Our starting design is an antibody Fv set against a bacterial DUF6970 domain-containing protein, possibly just one domain of it. Every structure and binding effect here is computed, and none is measured.

The target: MYRLGILVFFLLLAGCSSGTQSENPKWVDRMIHQFESEPVGNPPQSIWRYEYQGQIVYYVPPQCCDQFSSLYDAGGDVICAPDGGLTGSGDGRCKDFISQRTAETLIWEDPGTR

The starting design: VH: EVKLQQSGAELARPGTSVKLSCKASGYTFTNYAMQWIKQRPGQGLEWIGAVSPYSGETRFSQKFKGKATLTADKSSSTAYMQLSSLSSEDSAVYFCARLADYNNIDSSGVLAYWGQGTSVTVSA VL: DIVMTQSQKFMSTSIGDRVSITCKASQNVNGYLAWYQQKPGQSPKLLIYSTSNRYTGVPDRFIGSESGTDFTLTISNMQSEDLADYFCQQAYGEYIAFGAGTKLELK

Co-folded model of the target and the binder:
């Protein structure tokens, strides 16, 4: 029986994106809705979940034009930019994220059409 | 298909300047900074710097500050590098290159797309 | 500044051999390490990123690995088309830096 410790792994999403059966934090669902209401990003937006330093984190890849990525904690506060910027190196605040991240999960991906 | 087409070989005298070009196609030019790399004959690769076609922001290796000027022209999708006060040490092949696509964090900071290179020869 | 050292400028090998090219970083680069191949008269081509990931179209015989700040590109079953210069690159800092390169030659 997978209750609290495994709930994240086996709660199946019935919807196409962030449906009402989602186990995402509410702020993640709001971010998805915000992205869906905006023009398609460049590249199309996506949201990824990882485990990092014993915590669940959410990663949003960089948008065009030298922008930093965003790595959020579970509460929705930005921790750092792991990558992006002029040379792709990020903001320098979480330089070990690439090598230390685990449990990669795609949460949502903009289909790129609207 | 991303393509970086560089200008032709340059023969220059010491103390002059040359301006090299890199014409981009197959992607939205303003989406990625253009990187510039120097390679002397029989030697390794040296990163010169980068320019954002979007903002005009530049960053240089300390070695090339004052030697290289980097610009970009949005309307022609062309990045430029001007080398000033040429000496024999500037004789090299110069590459433009672009970072790998943003959609893969594992390849952040690596150069996936390269121009064919431009040879600069500085001789008296 | 992060210095990338490839201590062997030349390496002799034979077709079918297993060959290893090394690169040492002056500090921890947290796996932000790439390898490039360059044949005479050509531009560099990306082989390996993030220490061990093969770029699109790169044959499985190219294997990247690390131990601390020591990085290795291994070519299992060396082919004639693998005769080239090989460069490591750190992608960790705000500045891009390459090793000096290793030229792979036939014995």
């Amino acid at each position: 029986m997978y209750r609290l410790g495994i709930l994240v792994f086996f709660l199946l999403l019935a919807g196409c994106s962030s449906g009402t059966q989602s186990e995402n934090p509410k702020w993640v669902d709001r971010m998805i809705h915000q992205f869906e209401s905006e023009p398609v990003g460049n590249p199309p937006q996506s949201i990824w979940r990882y485990e990092y330093q014993g915590q669940i984190v959410y990663y949003v890849p960089p948008q065009c034009c030298d922008q930093f990525s965003s790595l959020y904690d579970a509460g929705g506060d930005v921790i750092c930019a792991p990558d992006g910027g002029l040379t792709g190196s990020g903001d320098g605040r979480c330089k070990d994220f690439i090598s230390q991240r685990t449990a990669e999960t795609l949460i949502w991906e903009d289909p790129g059409t609207r | 298909e991303v393509k970086l087409q560089q200008s032709g070989a340059e023969l220059a005298r010491p103390g002059t300047s040359v301006k090299l070009s890199c014409k981009a196609s197959g992607y939205t030019f303003t989406n990625y900074a253009m990187q510039w790399i120097k390679q002397r004959p029989g030697q390794g690769l040296e990163w010169i710097g980068a320019v954002s076609p979007y903002s005009g922001e530049t960053r240089f290796s300390q070695k090339f500050k004052g030697k290289a000027t980097l610009t970009a022209d949005k309307s022609s999708s062309t990045a430029y590098m001007q080398l000033s006060s040429l000496s024999s040490e500037d004789s090299a092949v110069y590459f433009c290159a672009r970072l790998a696509d943003y959609n893969n964090i594992d390849s952040s900071g690596v150069l996936a797309y390269w121009g064919q290179g431009t040879s600069v020869t500085v001789s008296a | 500044d992060i210095v990338m050292t490839q201590s062997q400028k030349f390496m002799s090998t034979s077709i079918g051999d297993r060959v290893s090219i090394t690169c040492k970083a002056s500090q921890n680069v947290n796996g932000y390490l790439a390898w490039y191949q360059q044949k005479p008269g050509q531009s560099p081509k990306l082989l390996i990123y993030s220490t061990s990931n093969r770029y699109t179209g790169v044959p499985d015989r190219f294997i990247g690995s690390e131990s601390g700040t020591d990085f290795t590109l291994t070519i299992s079953n060396m082919q004639s088309e693998d005769l080239a210069d090989y460069f490591c690159q750190q992608a960790y800092g705000e500045y891009i830096a390459f090793g000096a390169g290793t030229k792979l030659e036939l014995k």

HC and LC mark the binder's heavy and light chains, each numbered sequentially, and residues without a prefix are the target's. From CDR-H3, HC I105 nestles among Y59, P82, D83, F97 and I98, while HC D106 forms a salt bridge with R101. Several heavy-chain residues surround L86 and T87 on a target loop, and others meet C64, C65 and D66. The light chain rests against K95, D96 and I98.

## Candidate 1: HC 104

In terms of predicted binding, HC N104→S improves on the start and becomes our working design. Neither residue at this CDR-H3 position holds a steady target contact. Elsewhere, LC Y92 gains a hydrogen bond to the G92 backbone, while HC N31 loses its bonds to N42 and C65. The benefit seems indirect, with no clear explanation in the contacts.

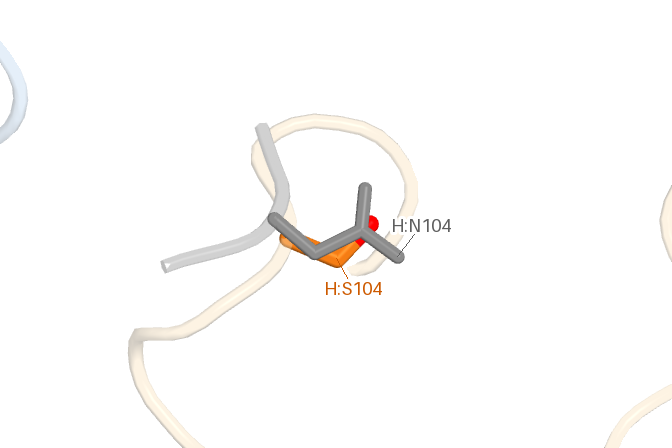
HC N104→S, with the old side chain gray and the new one orange; target residues, blue in these close-ups, are here too distant to draw. Dashes in these pictures mark polar contacts in a single prediction; some don't hold up in repeat predictions, and the text doesn't count them.

## Candidate 2: HC 99

Consider HC L99→V. Relative to the working design, predicted affinity falls. The leucine, in CDR-H3, rests against T87, whereas valine only grazes it, so the shorter side chain probably lacks the reach.

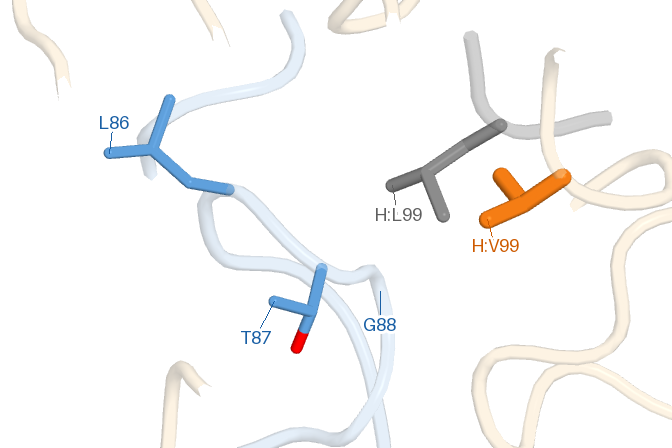
HC L99→V beside target L86, T87 and G88.

## Candidate 3: HC 99

With HC L99→F, the binder is predicted to rank far below the working design. Phenylalanine extends the contact from T87 to L86 and G88, but HC I105 loses I98 and LC Y92 loses G92. The ring may push the partners out of register. Taken with valine, this suggests a space sized for leucine.

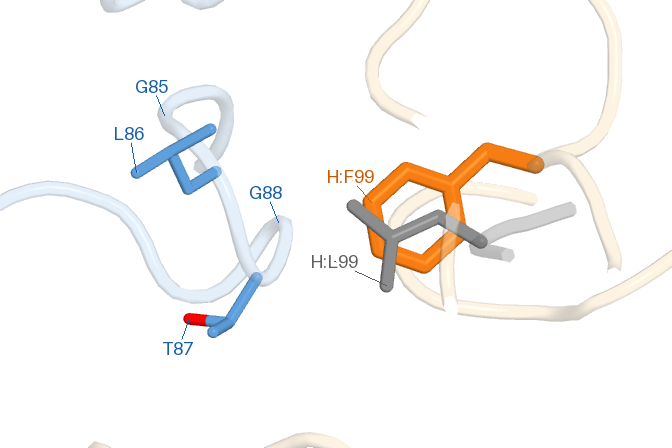
HC L99→F with target residues G85 through G88.

## Candidate 4: HC 105

For HC I105→A against the working design, the computed result is worse. Isoleucine lies against Y59, D83, F97 and I98, while alanine merely brushes R101. Leaving that largely hydrophobic patch uncovered is the likely cost.

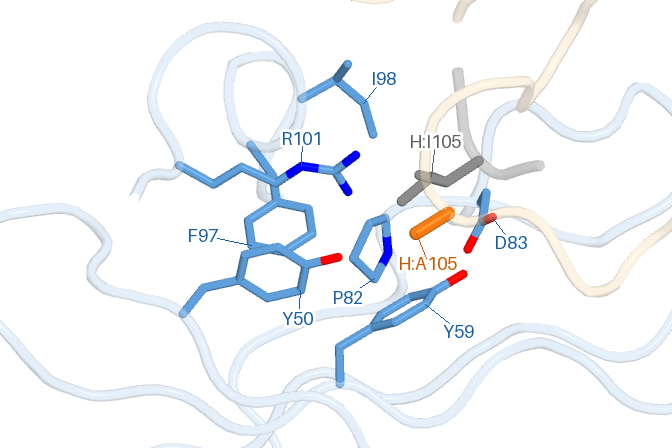
HC I105→A among target Y59, P82, D83, F97, I98 and R101.

## Candidate 5: HC 108

In modelled binding, HC S108→G is neither a gain nor a loss, so the working design keeps serine. This CDR-H3 serine lightly touches D83 and G88, and glycine is similarly loose against G88 and S89. Next door, HC G109 gains a backbone hydrogen bond with G88, without evident net benefit.

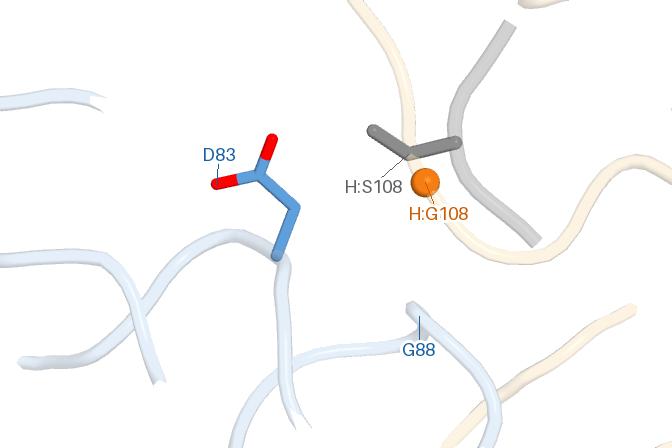
HC S108→G near target D83 and G88.

## Candidate 6: LC 93

Now take LC G93→N. Expected affinity drops far below that of the working design. The CDR-L3 glycine skims the loop from S89 to G92. Asparagine makes only glancing contacts with T87, S89 and K95, and LC Y92 loses its hold on G92. Such a close approach may need glycine's small size or backbone freedom.

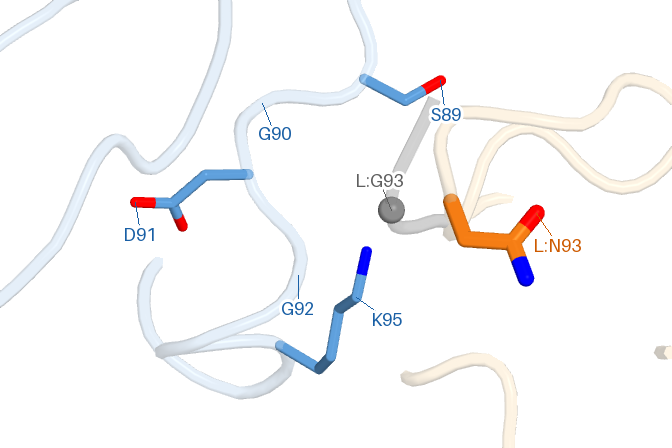
LC G93→N beside target S89 through G92 and K95.

## Candidate 7: HC 108

With HC S108→A, the binder is predicted to rank above the working design, and we carry the mutation forward. Alanine keeps serine's light contacts with D83 and G88 and also brushes I98. HC Y102 gains a hydrogen bond to Y59 and settles against P61 and P62. Since glycine brings no gain, the methyl group probably helps, perhaps by steadying the loop.

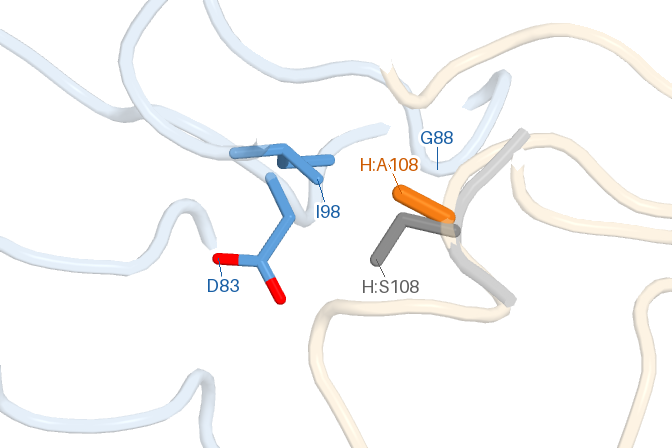
HC S108→A near target D83, G88 and I98.

## Candidate 8: HC 102

Set HC Y102→K against the working design, and the prediction is a tie, so tyrosine stays. Lysine gives up the contacts with Y59, P61 and P62 and instead hydrogen-bonds to the C65 backbone. One interaction may compensate for the others at this CDR-H3 position.

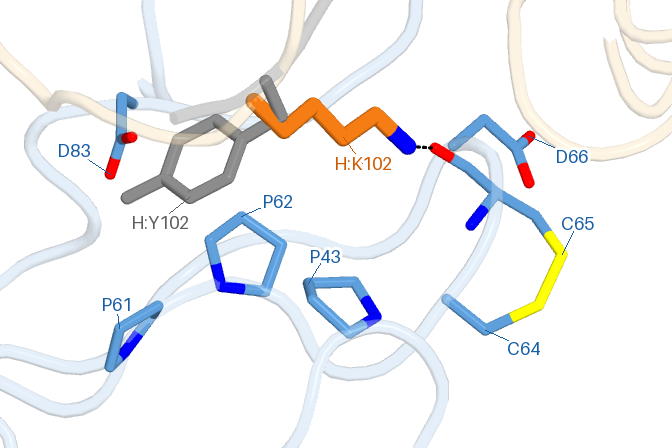
HC Y102→K with target P43, P61, P62, C64 and C65.

## Candidate 9: HC 109

For predicted binding, HC G109→D is a large step backward from the working design. The glycine, in CDR-H3, bonds backbone to backbone with G88. Aspartate presses against G88 and S89 without that bond, and both HC Y102 and HC I105 lose Y59. A charged side chain in this tight spot plausibly displaces the binder's loop.

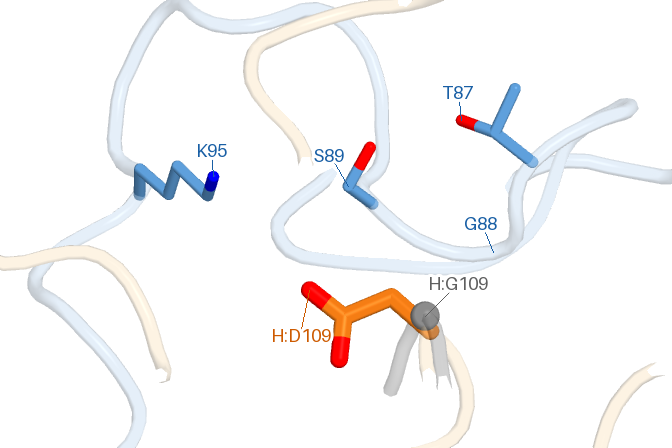
HC G109→D with target T87, G88, S89 and K95.

## Candidate 10: HC 102 and LC 92

Consider HC Y102→F/LC Y92→D. Computed affinity is neither raised nor lowered, and the working design stands. Phenylalanine lacks the hydroxyl to bond with Y59 but lies along P43, P62, Q63 and C64. In CDR-L3, aspartate replaces tyrosine's hydrogen bonds to S89, G92 and K95 with faint contacts. Both mutations may be harmless, or their effects may cancel.

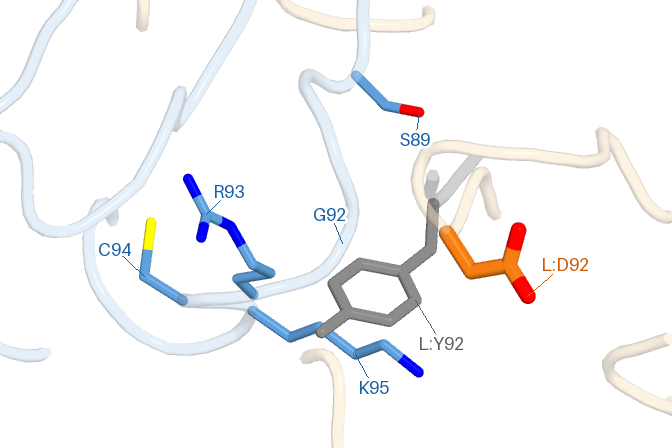
LC Y92→D beside target S89 and G92 through K95.

## Candidate 11: LC 29

With LC V29→L, the binder is expected to rank far below the working design. The CDR-L1 valine leans on K95, but leucine finds no lasting contact. LC N30 takes up K95 and D96, while LC Y32 loses S89. The longer side chain may reshape CDR-L1, though the contacts hardly explain so large a loss.

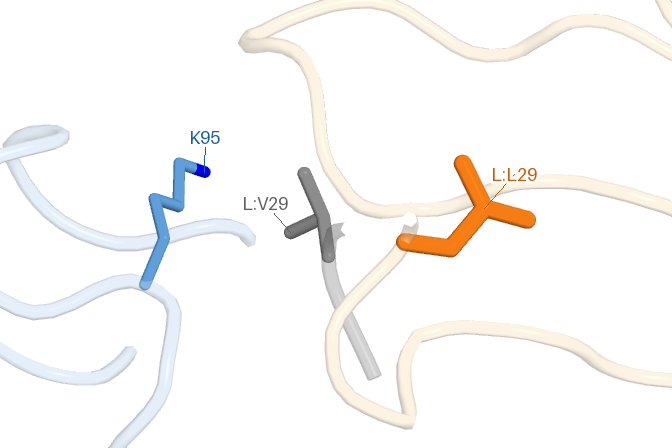
LC V29→L beside target K95.

## Candidate 12: HC 109

HC G109→Y, compared with the working design, is predicted to be worse. Tyrosine lies against S89, but the backbone bond to G88 disappears, as do the contacts of HC Y102 with Y59, P61 and P62. Two very different replacements now lose that bond, which suggests little room for a side chain.

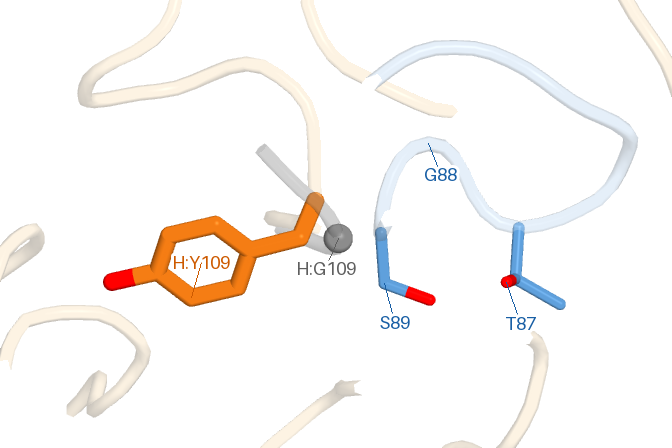
HC G109→Y with target T87, G88 and S89.

## Candidate 13: HC 31

In computed binding, HC N31→I is a step back from the working design. The CDR-H1 asparagine sits against C64, whereas isoleucine only skirts N42 and C64 through D66. HC A33 also loses its backbone hydrogen bond to D66. A branched, nonpolar residue seems to seat this loop less well.

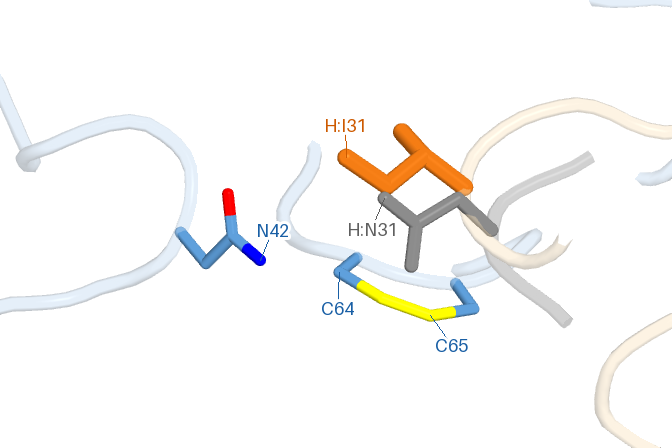
HC N31→I near target N42, C64 and C65.

## Candidate 14: HC 51 and HC 57

Take HC V51→F/HC E57→P, both in CDR-H2. Predicted affinity is lower than for the working design. HC 51 stays at the fringe of L86 either way, while proline gives up most of glutamate's contact with that leucine. HC S55 gains a bond to D66 as HC A33 loses one. Looser cover of L86 may matter, but we cannot assign the loss to either mutation.

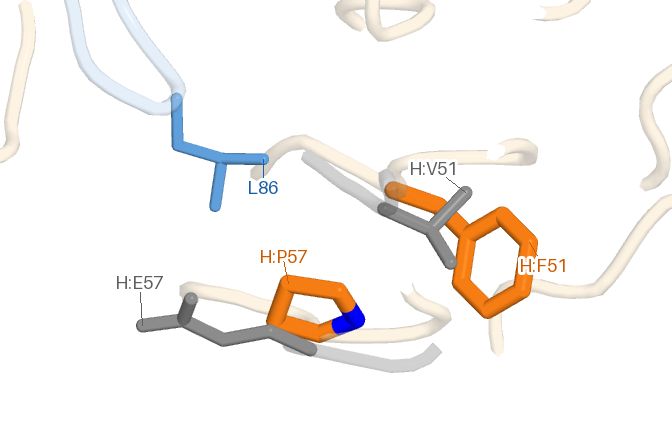
HC V51→F/HC E57→P around target L86.

## Candidate 15: LC 50

With LC S50→L, the prediction puts the binder below the working design. The CDR-L2 serine scarcely reaches I98, and leucine makes firm contact with it. Yet LC V29 loses K95, and HC Y102 loses Y59 and P61. The added bulk may improve one spot at the expense of the wider fit.

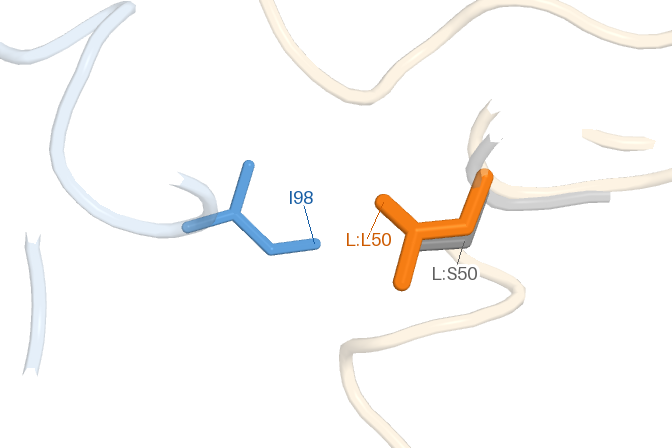
LC S50→L beside target I98.

## Candidate 16: HC 52 and HC 109

For HC S52→R/HC G109→D against the working design, the computed result is far worse. Beforehand, the CDR-H2 serine hydrogen-bonds to D66 and the glycine to G88. The variant cannot be placed reliably on the target, so its contacts are unknown. HC G109→D is already very costly alone, which leaves arginine's effect unresolved.

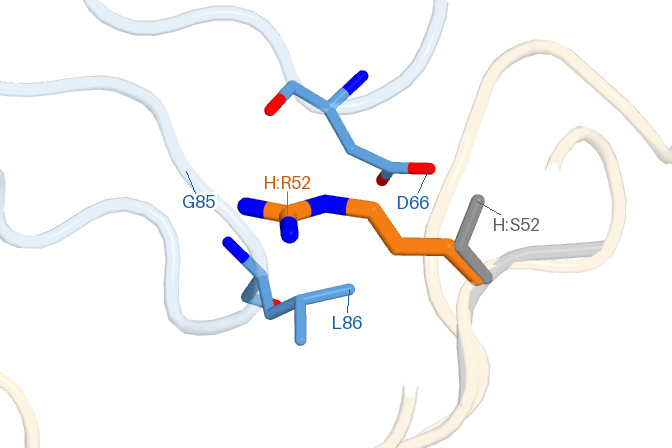
HC S52→R, overlaid on the working design's pose, with target D66, G85 and L86.

## Candidate 17: HC 107 and LC 95

In terms of predicted binding, HC S107→L/LC Y95→I improves on the working design, and both mutations stay. Neither serine nor leucine at HC 107, in CDR-H3, steadily contacts the target. In CDR-L3, tyrosine grazes S89, and isoleucine grazes T87 as well. The LC E94 backbone gains a hydrogen bond to S89 as LC G93 loses its bonds to T87 and S89. These shifts neither explain the gain nor show which mutation supplies it.

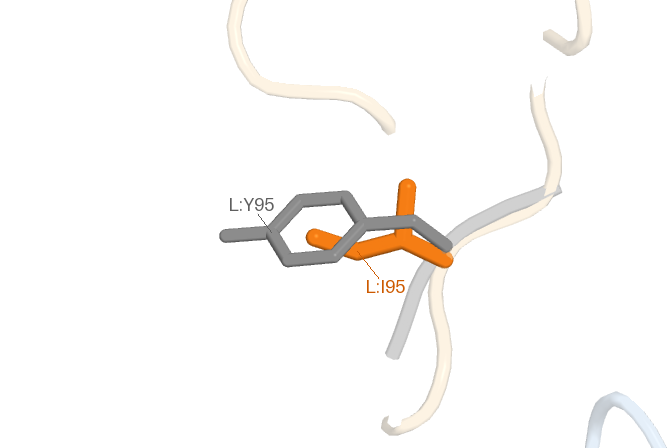
LC Y95→I, with no target residue near enough to draw.

## The resulting design

The best design overall carries HC N104→S/HC S107→L/HC S108→A/LC Y95→I. It is predicted to bind far better than the start, and its interface is modelled with confidence.

Its sequence: VH: EVKLQQSGAELARPGTSVKLSCKASGYTFTNYAMQWIKQRPGQGLEWIGAVSPYSGETRFSQKFKGKATLTADKSSSTAYMQLSSLSSEDSAVYFCARLADYNSIDLAGVLAYWGQGTSVTVSA VL: DIVMTQSQKFMSTSIGDRVSITCKASQNVNGYLAWYQQKPGQSPKLLIYSTSNRYTGVPDRFIGSESGTDFTLTISNMQSEDLADYFCQQAYGEIIAFGAGTKLELK

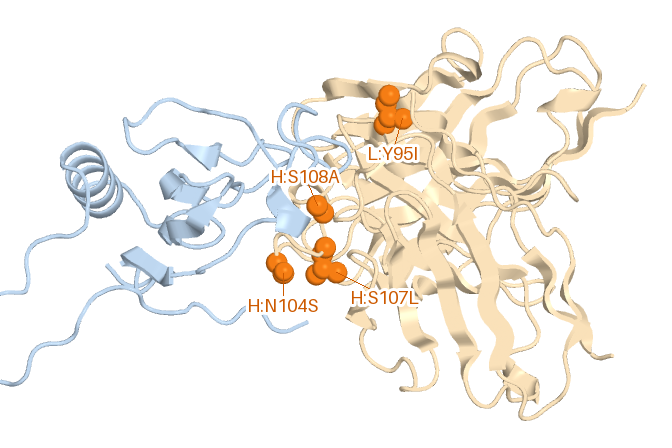
The whole final complex, with the target pale blue, the binder pale orange and the side chains that differ from the start as orange spheres.

So what does this target want? The predictions favor a substantial hydrophobic side chain at HC 105, against Y59, F97 and I98, and leucine at HC 99, against T87. They favor glycine at HC 109 and LC 93, beside the target loop from G88 to G92, along with valine at LC 29 and asparagine at HC 31. The salt bridge from HC D106 to R101 and the hydrogen bond from HC S52 to D66 persist, though neither is tested alone.

The predicted gains come from positions with little direct contact: serine at HC 104, alanine at HC 108, and leucine at HC 107 together with isoleucine at LC 95. HC 102 accepts lysine as well as tyrosine. The predictions argue against trimming the hydrophobic anchors, replacing those glycines, or adding bulk at HC 99, LC 29 or LC 50, even where a larger side chain touches more of the target.